The target was a bacterial anti-sigma factor antagonist.

Target sequence: MADLSIQVRNAGPVAVVQPQGFINAHTVRQFESALEDLVGRGQFTILINCKDLSYISSAGLGAIMGLIETVRENGGDILLCSLQENVHAIFETLGFTQLYRVFPGEEQALGAVAG

Starting minibinder sequence: MSEERLREYRKAFDVLREAVLSLSDEELRSMTPEDFRRKYREYNERNGVSPEIGDHVYKYFAGR

Co-folded model of the target and the binder:
């Protein structure tokens, strides 16, 4: 049984992806597919709400990195919010808080996009 | 920015992604930021990425 479920919804022009559980070698394809599907549909402003994300592996981080160039070339961005402490520590270790726009919560992230 | 400079930045980012993908779950839990930056620099050297562009990619393209 997969330890990951993913909710995808819209908040205005923003596609919000909300993973629940673990992104690891077993589950990462589900996460990759959700992001690729959005990009393939031309949704280039993507917010990953990490409130319920308990862990992300290097493969999961690679999935986000694999799409960021395409997304930004099309005038969009991949943003993150509500990182749990253990996931936030991973992002800090890798310098990803400098690589990605990270927000305390969804409201703040949506506010930054809307201007 | 020129096409040549954009291509160099893309290469540096591809190398950064390779460095990230090389990390085990154990490394993610225990590695320091300095350890990762060193690994990325080593990957850049092996792939012909200048330290200037590599450091700039690390700071610029995602962490504004």
């Amino acid at each position: 049984m997969a330890d990951l479920s993913i909710q995808v919804r819209n908040a205005g022009p923003v596609a919000v992806v909300q993973p629940q559980g673990f992104i690891n070698a077993h589950t990462v394809r589900q996460f990759e597919s959700a992001l690729e599907d959005l990009v393939g549909r031309g949704q280039f402003t993507i917010l990953i709400n990490c409130k319920d994300l308990s862990y992300i592996s290097s493969a999961g981080l690679g999935a986000i990195m694999g799409l960021i160039e395409t997304v930004r070339e099309n005038g969009g961005d991949i943003l993150l919010c509500s990182l749990q402490e253990n996931v936030h520590a991973i992002f800090e270790t890798l310098g990803f808080t400098q690589l990605y726009r990270v927000f305390p919560g969804e409201e703040q992230a949506l506010g930054a996009v809307a201007g | 920015m020129s096409e040549e400079r954009l291509r160099e930045y893309r290469k540096a980012f591809d190398v950064l992604r390779e460095a990230v993908l090389s990390l085990s779950d154990e490394e993610l839990r225990s590695m320091t930021p300095e350890d990762f930056r060193r690994k990325y620099r080593e990957y850049n050297e092996r792939n012909g990425v200048s330290p200037e562009i590599g450091d700039h990619v690390y700071k610029y393209f995602a962490g504004r």

All structures and binding outcomes described here were predicted by computation, not measured.

## Mutant 1: L23H

The binder's L23, in the loop after helix 1, made a backbone hydrogen bond to target S58. With histidine there, computed binding went down sharply, and the starting design remained the baseline. No reliable bound structure emerged. A backbone bond does not require leucine, so the loss may reflect a need for its nonpolar side chain to seat the loop.

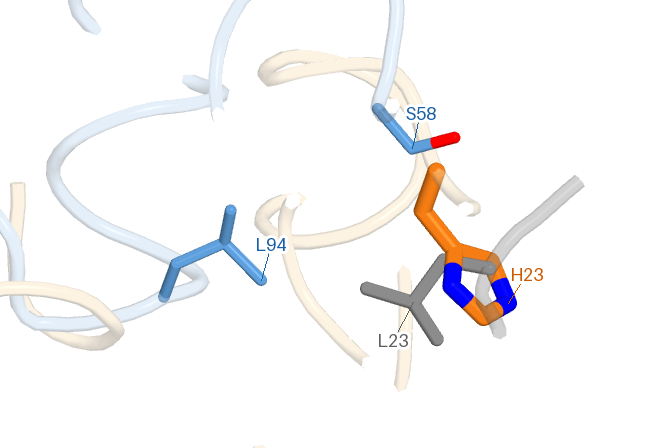
L23H overlaid on the baseline pose near target S58 and L94, with the old side chain gray, the new one orange and target residues blue. Each close-up shows one of several predicted models, with close polar atoms joined by dashes; only those that persist from model to model count as bonds in the text.

## Mutant 2: Y58F+K59L

Both swaps lay in binder helix 4, where Y58 grazed target T93 and K59 had no lasting contact with the target. Computed binding fell steeply, and the pair was dropped. The mutant could not be placed with confidence, and the sparse original contacts did not explain the loss.

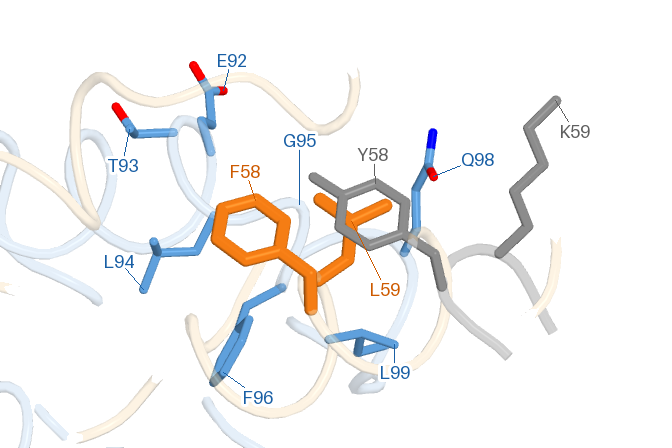
Y58F+K59L overlaid on the baseline pose, near target T93, L94, G95, Q98 and L99.

## Mutant 3: R10K

R10, in binder helix 1, formed salt bridges with target E69 and E73. Computed binding went up with lysine, and this mutant became the baseline. K10 kept both bridges and also rested against E69. Its flexible, positively charged side chain may have fitted this acidic patch more comfortably, though the contacts changed little.

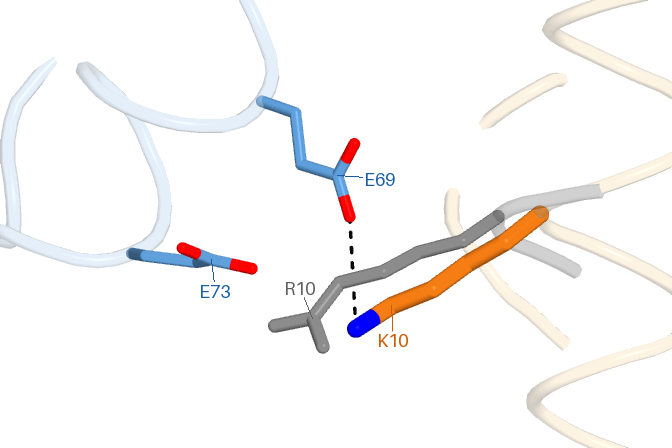
R10K beside target E69 and E73.

## Mutant 4: L23E+P33Y

In the baseline, binder L23 bonded through the backbone to target S58 and leaned on target L94, while P33 in binder helix 3 lay against target T93. The swaps sent computed binding far down and were discarded. No dependable pose was found. Glutamate may have put a charge against a nonpolar surface, or the bulky tyrosine may have disturbed the start of helix 3.

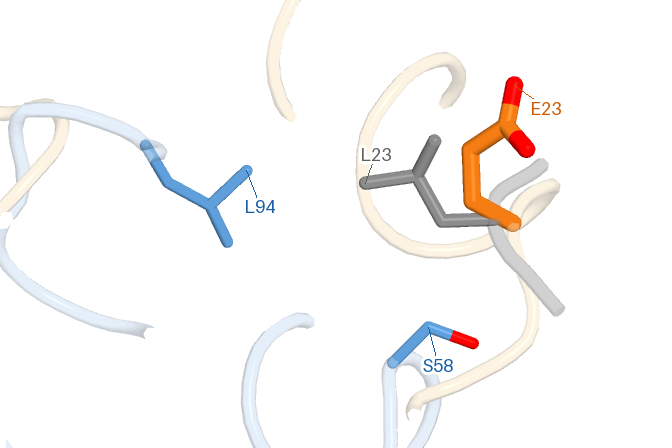
L23E superimposed on the baseline pose, with target S58 and L94.

## Mutant 5: D25P

D25, in binder helix 2, lay against target Y55 and hydrogen-bonded to it. Computed binding dropped heavily with proline, so aspartate stayed. The model gave no trustworthy complex. Proline's side chain cannot form hydrogen bonds and its ring restricts the backbone, either of which could have loosened the hold on Y55.

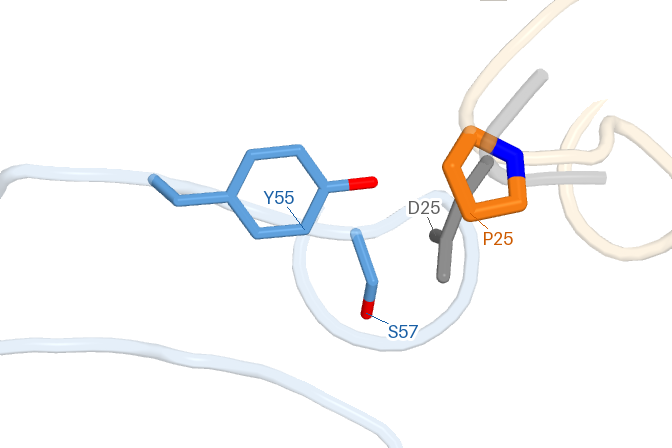
D25P beside target Y55 and S57.

## Mutant 6: L23P+F61Y

The binder's loop residue L23 contacted target S58 and L94, and F61 in its helix 4 rested on target R72 and L99. A large fall in computed binding followed, leaving the baseline unchanged. The binding arrangement was uncertain. Proline may have distorted the loop, in line with the earlier losses on replacing L23, but the two swaps were not separated.

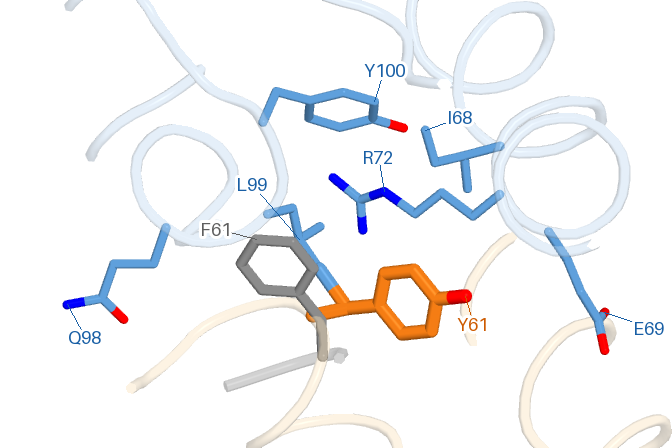
F61Y among target I68, E69, R72 and L99.

## Mutant 7: R17Q+F61Y

R17, in binder helix 1, hydrogen-bonded to the backbone of target G62 and stretched across G62, M65 and G66. Binder F61 touched target R72 and L99. Computed binding went far down, and neither swap was kept. There was no reliable pose to inspect. Glycines leave a helix's backbone exposed, and glutamine may have been too short to cover that surface as arginine did, although F61Y could also have contributed.

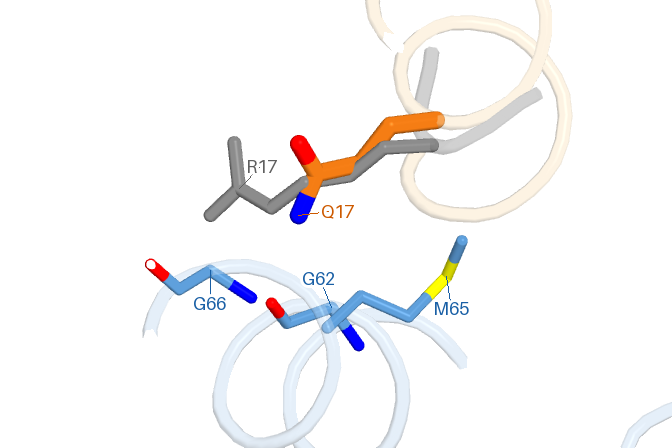
R17Q overlaid on the baseline pose, facing target G62, M65 and G66.

## Mutant 8: R17Q+L21E

R17 and L21, a turn apart on binder helix 1, both met target G62, with R17 also reaching target M65 and G66. This pair lowered computed binding greatly and was set aside. The prediction settled on no clear complex. Shortening the arginine and replacing leucine with an acid plausibly spoiled the close fit over the glycine.

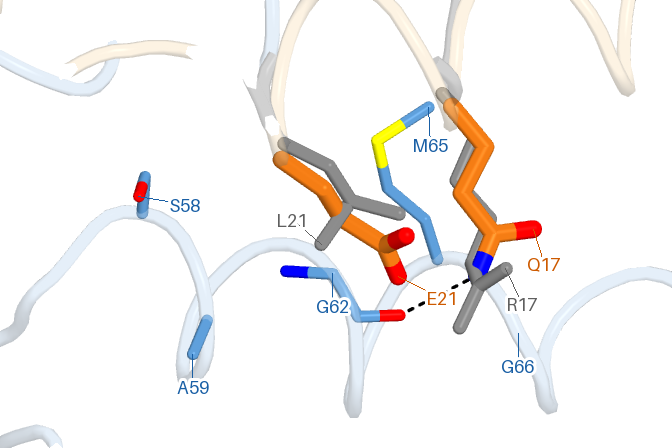
R17Q+L21E near target S58, A59, G62, M65 and G66.

## Mutant 9: K10R+Y58F

Binder K10 formed salt bridges with target E69 and E73, while binder Y58 only brushed target T93, L94 and G95. Computed binding rose sharply, making this the new baseline.

The restored R10 lay against target E69 and bridged to it alone, and F58 settled onto target G95, Q98 and L99. The design now differed from the start only by Y58F, which pointed to that swap as the source of the gain. Losing the hydroxyl probably let the ring sit closer to this partly nonpolar patch. In hindsight, K59L was the likely liability in mutant 2.

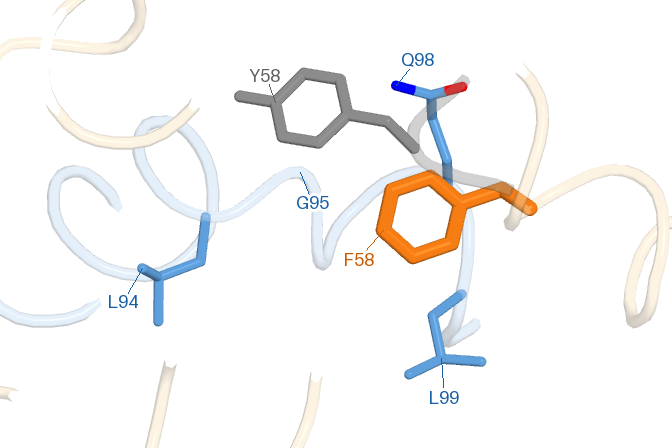
Y58F near target L94, G95, Q98 and L99, with the previous binder overlaid on the new pose.

## Mutant 10: D14E+F58L+F61Y

D14, in binder helix 1, had no persistent target contact. In binder helix 4, F58 lay on target G95, Q98 and L99, and F61 on target L99. Computed binding went up, and all three swaps were carried into the baseline.

E14 still made no lasting contact, and L58 kept the same partners as the ring it replaced. Y61 pressed against target E69, hydrogen-bonded to it, and made a backbone hydrogen bond with target R72. Elsewhere, binder L23 regained contact with target L94, and binder G63 formed backbone-to-backbone hydrogen bonds with target Q98 and L99. The tyrosine hydroxyl and the smaller leucine may together have reseated the binder's C-terminal end, but no single swap could be credited.

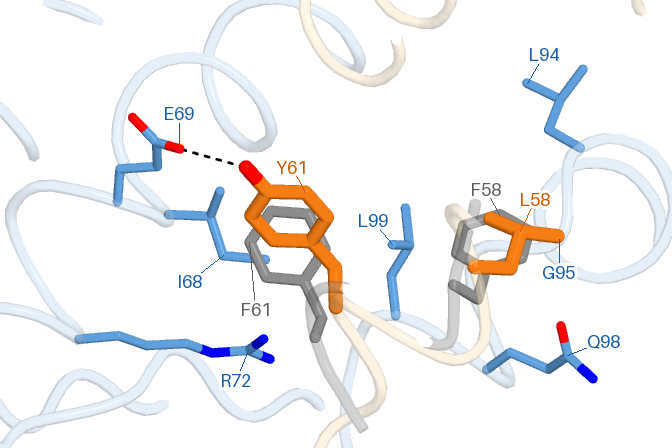
F58L+F61Y among target E69, R72, G95, Q98 and L99.

## Mutant 11: R17D+T32H+P33H

Binder R17 covered target G62, M65 and G66. The binder's loop residue T32 skimmed target T93, and its neighbor P33 sat against that same threonine. Computed binding plunged, and the baseline stood. No convincing pose was obtained. A short, acidic aspartate seemed a poor substitute for arginine's reach and hydrogen-bond donors, though the histidines may have added to the loss.

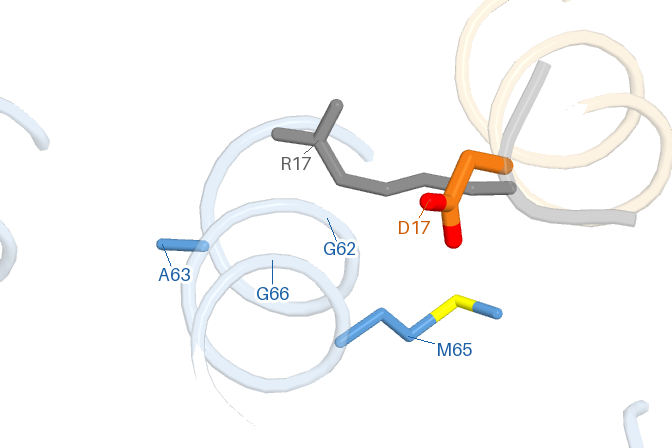
R17D superimposed on the baseline pose, with target G62, A63, M65 and G66.

## Mutant 12: F13K+L58F+Y61F

F13, in binder helix 1, nestled against target M65, I68 and L99. Binder L58 touched target G95, Q98 and L99, and binder Y61 bonded to target E69 and R72. Computed binding went down by a wide margin, and the swaps were rejected.

K13 merely grazed target E69, F58 only brushed target L94, G95 and L99, and F61 returned to target L99. Binder R10 lost its salt bridges, and binder R17 no longer lay snugly on target G62. Since F58 and F61 had been compatible in mutant 9, the likeliest cause was the charged lysine replacing a ring on a hydrophobic patch.

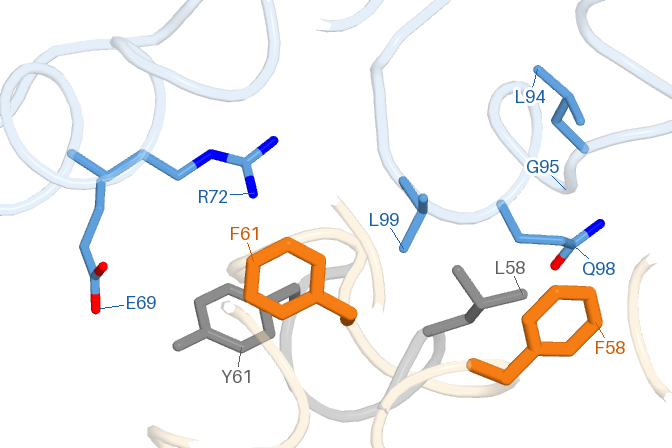
L58F+Y61F near target E69, R72, L94, G95, Q98 and L99.

## Mutant 13: V20W+L23F

V20, in binder helix 1, fitted among target L61, M65 and L94, while binder L23 contacted target S58 and L94. The aromatic pair drove computed binding steeply down and was not retained. The binder had no well-defined placement. Both new side chains were hydrophobic, so excess bulk in a tight space was the probable problem.

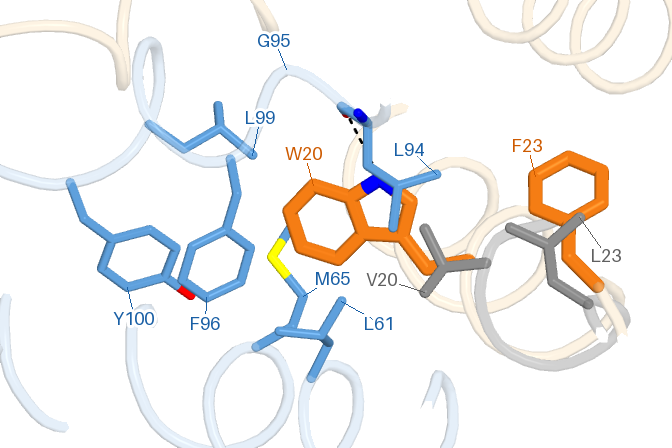
V20W+L23F near target L61, M65, L94 and F96.

## Mutant 14: L58F

L58, in binder helix 4, rested on target G95, Q98 and L99. Restoring phenylalanine took computed binding far down, so leucine stayed. No reliable complex was predicted. Phenylalanine had served well in mutant 9, when the binder carried D14 and F61, so its value evidently depended on context. Perhaps the arrangement with Y61 left too little room for a second ring nearby.

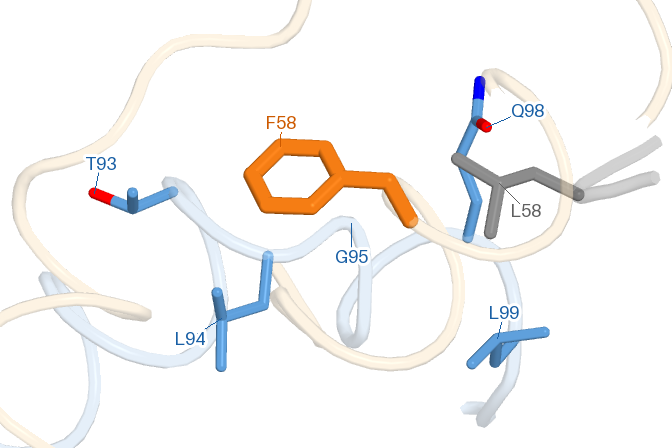
L58F overlaid on the baseline pose, beside target G95, Q98 and L99.

## Mutant 15: L21Q+L28A

Binder L21 lay over target G62, and L28 in binder helix 2 reached target S57, S58, L61 and I90. Computed binding suffered a large drop, and both leucines were kept. The mutant's pose was unresolved. Alanine probably left a gap where L28 had been, while glutamine made the G62 contact more polar, but their separate costs were unknown.

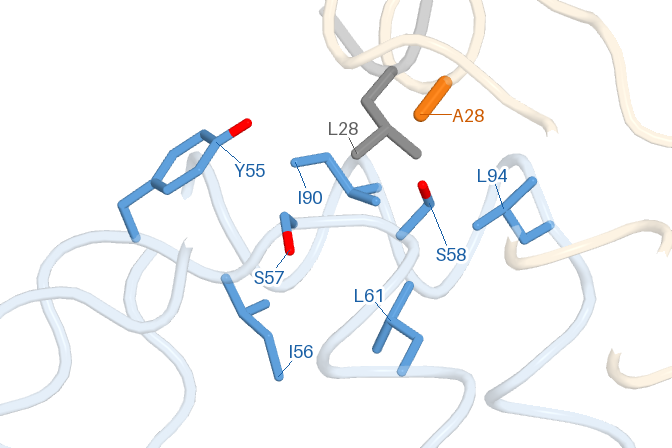
L28A among target S57, S58, L61 and I90.

## Mutant 16: R10Y+L21T

On binder helix 1, R10 formed salt bridges with target E69 and E73, and L21 touched target G62. Computed binding went down, and the baseline held.

Y10 lay against target E69 without a salt bridge, and T21 made a backbone hydrogen bond to target S58. Binder V20 gained contact with target F96, and binder Y61 with target L99. However, binder L23 left target L94, and binder G63 lost its backbone bonds to target Q98 and L99. The new contacts apparently did not repay the lost charge pairing and anchoring of the tail.

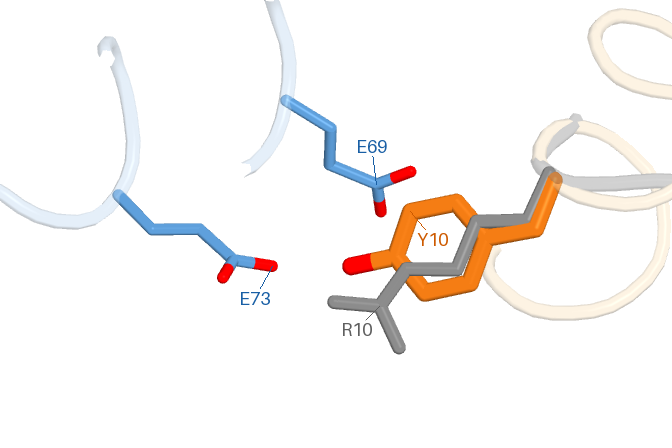
R10Y beside target E69 and E73.

## Mutant 17: R10Y+R17E

Binder R10 paired with target E69 and E73, while binder R17 bonded to target G62 and spanned M65 and G66. Without these arginines, computed binding fell a long way, and neither swap was adopted. Y10 scarcely reached target E69, E17 kept only target M65, and binder L23 lost target L94. Removing positive charges and adding a negative one probably suited this acidic target helix poorly, on top of the lost hydrogen bond.

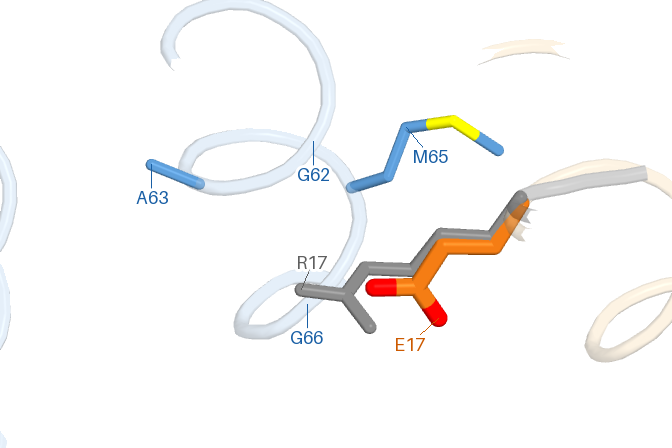
R17E facing target G62, A63, M65 and G66.

## Mutant 18: R10Y+L16V+D25N

In binder helix 1, R10 bridged to target E69 and E73, and L16 leaned on target M65. D25, in binder helix 2, hydrogen-bonded to target Y55. Computed binding went down markedly, and the baseline was retained. No pose was dependable enough to read contacts from. The lost positive charge, valine's shorter reach and weaker helix preference, or altered bonding to Y55 could each have contributed.

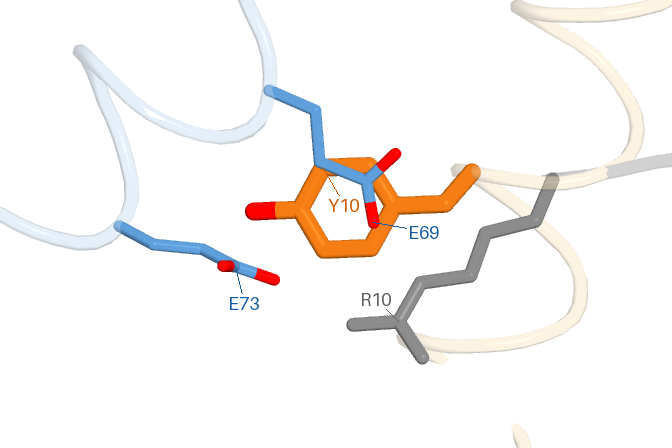
R10Y with target E69 and E73.

## The best design

Mutant 10 was the best overall, with computed binding far above that of the start and a confidently predicted interface. Its net changes were D14E+Y58L+F61Y.

Final sequence: MSEERLREYRKAFEVLREAVLSLSDEELRSMTPEDFRRKYREYNERNGVSPEIGDHVLKYYAGR

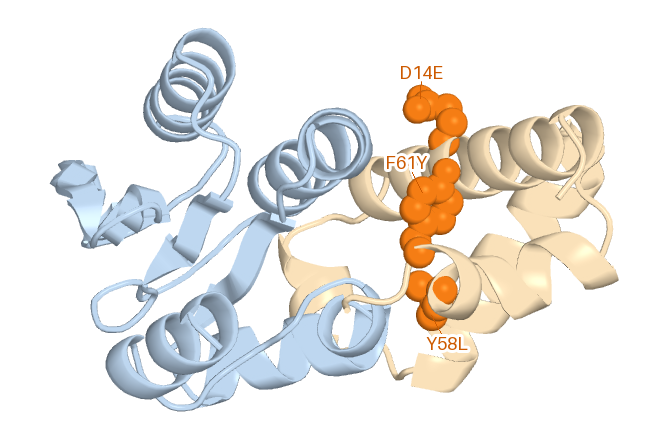
The whole final complex, with the target pale blue, the binder pale orange and the side chains changed by D14E+Y58L+F61Y as orange spheres.

## What this target wants from a binder

The predictions favored a hydrophobic center, with binder F13, L16 and V20 gathered around target M65, and binder L23, L28 and F36 covering the surface formed by target L61, I90 and L94. Over target G62 they favored the binder's long, hydrogen-bonding R17 and nonpolar L21. At the edges, they favored arginine or lysine at binder position 10 for target E69 and E73, and aspartate at position 25 for target Y55. Binder P33 stayed against target T93. Many of these positions were changed only in combination, and F36 never was, so their individual requirements remained tentative.

On binder helix 4, the best prediction combined leucine at 58, against target G95, Q98 and L99, with tyrosine at 61, bonded to target E69. The backbone of binder G63 then paired with target Q98 and L99. Phenylalanine at 58 was favored only in a design that retained F61, so these positions are best chosen together.

The predictions disfavored mutants that put charged or polar side chains at binder positions 13, 21 or 23, added aromatic bulk at 20 and 23, trimmed L28, introduced proline at 23 or 25, or gave up the positive charge at 10 or 17.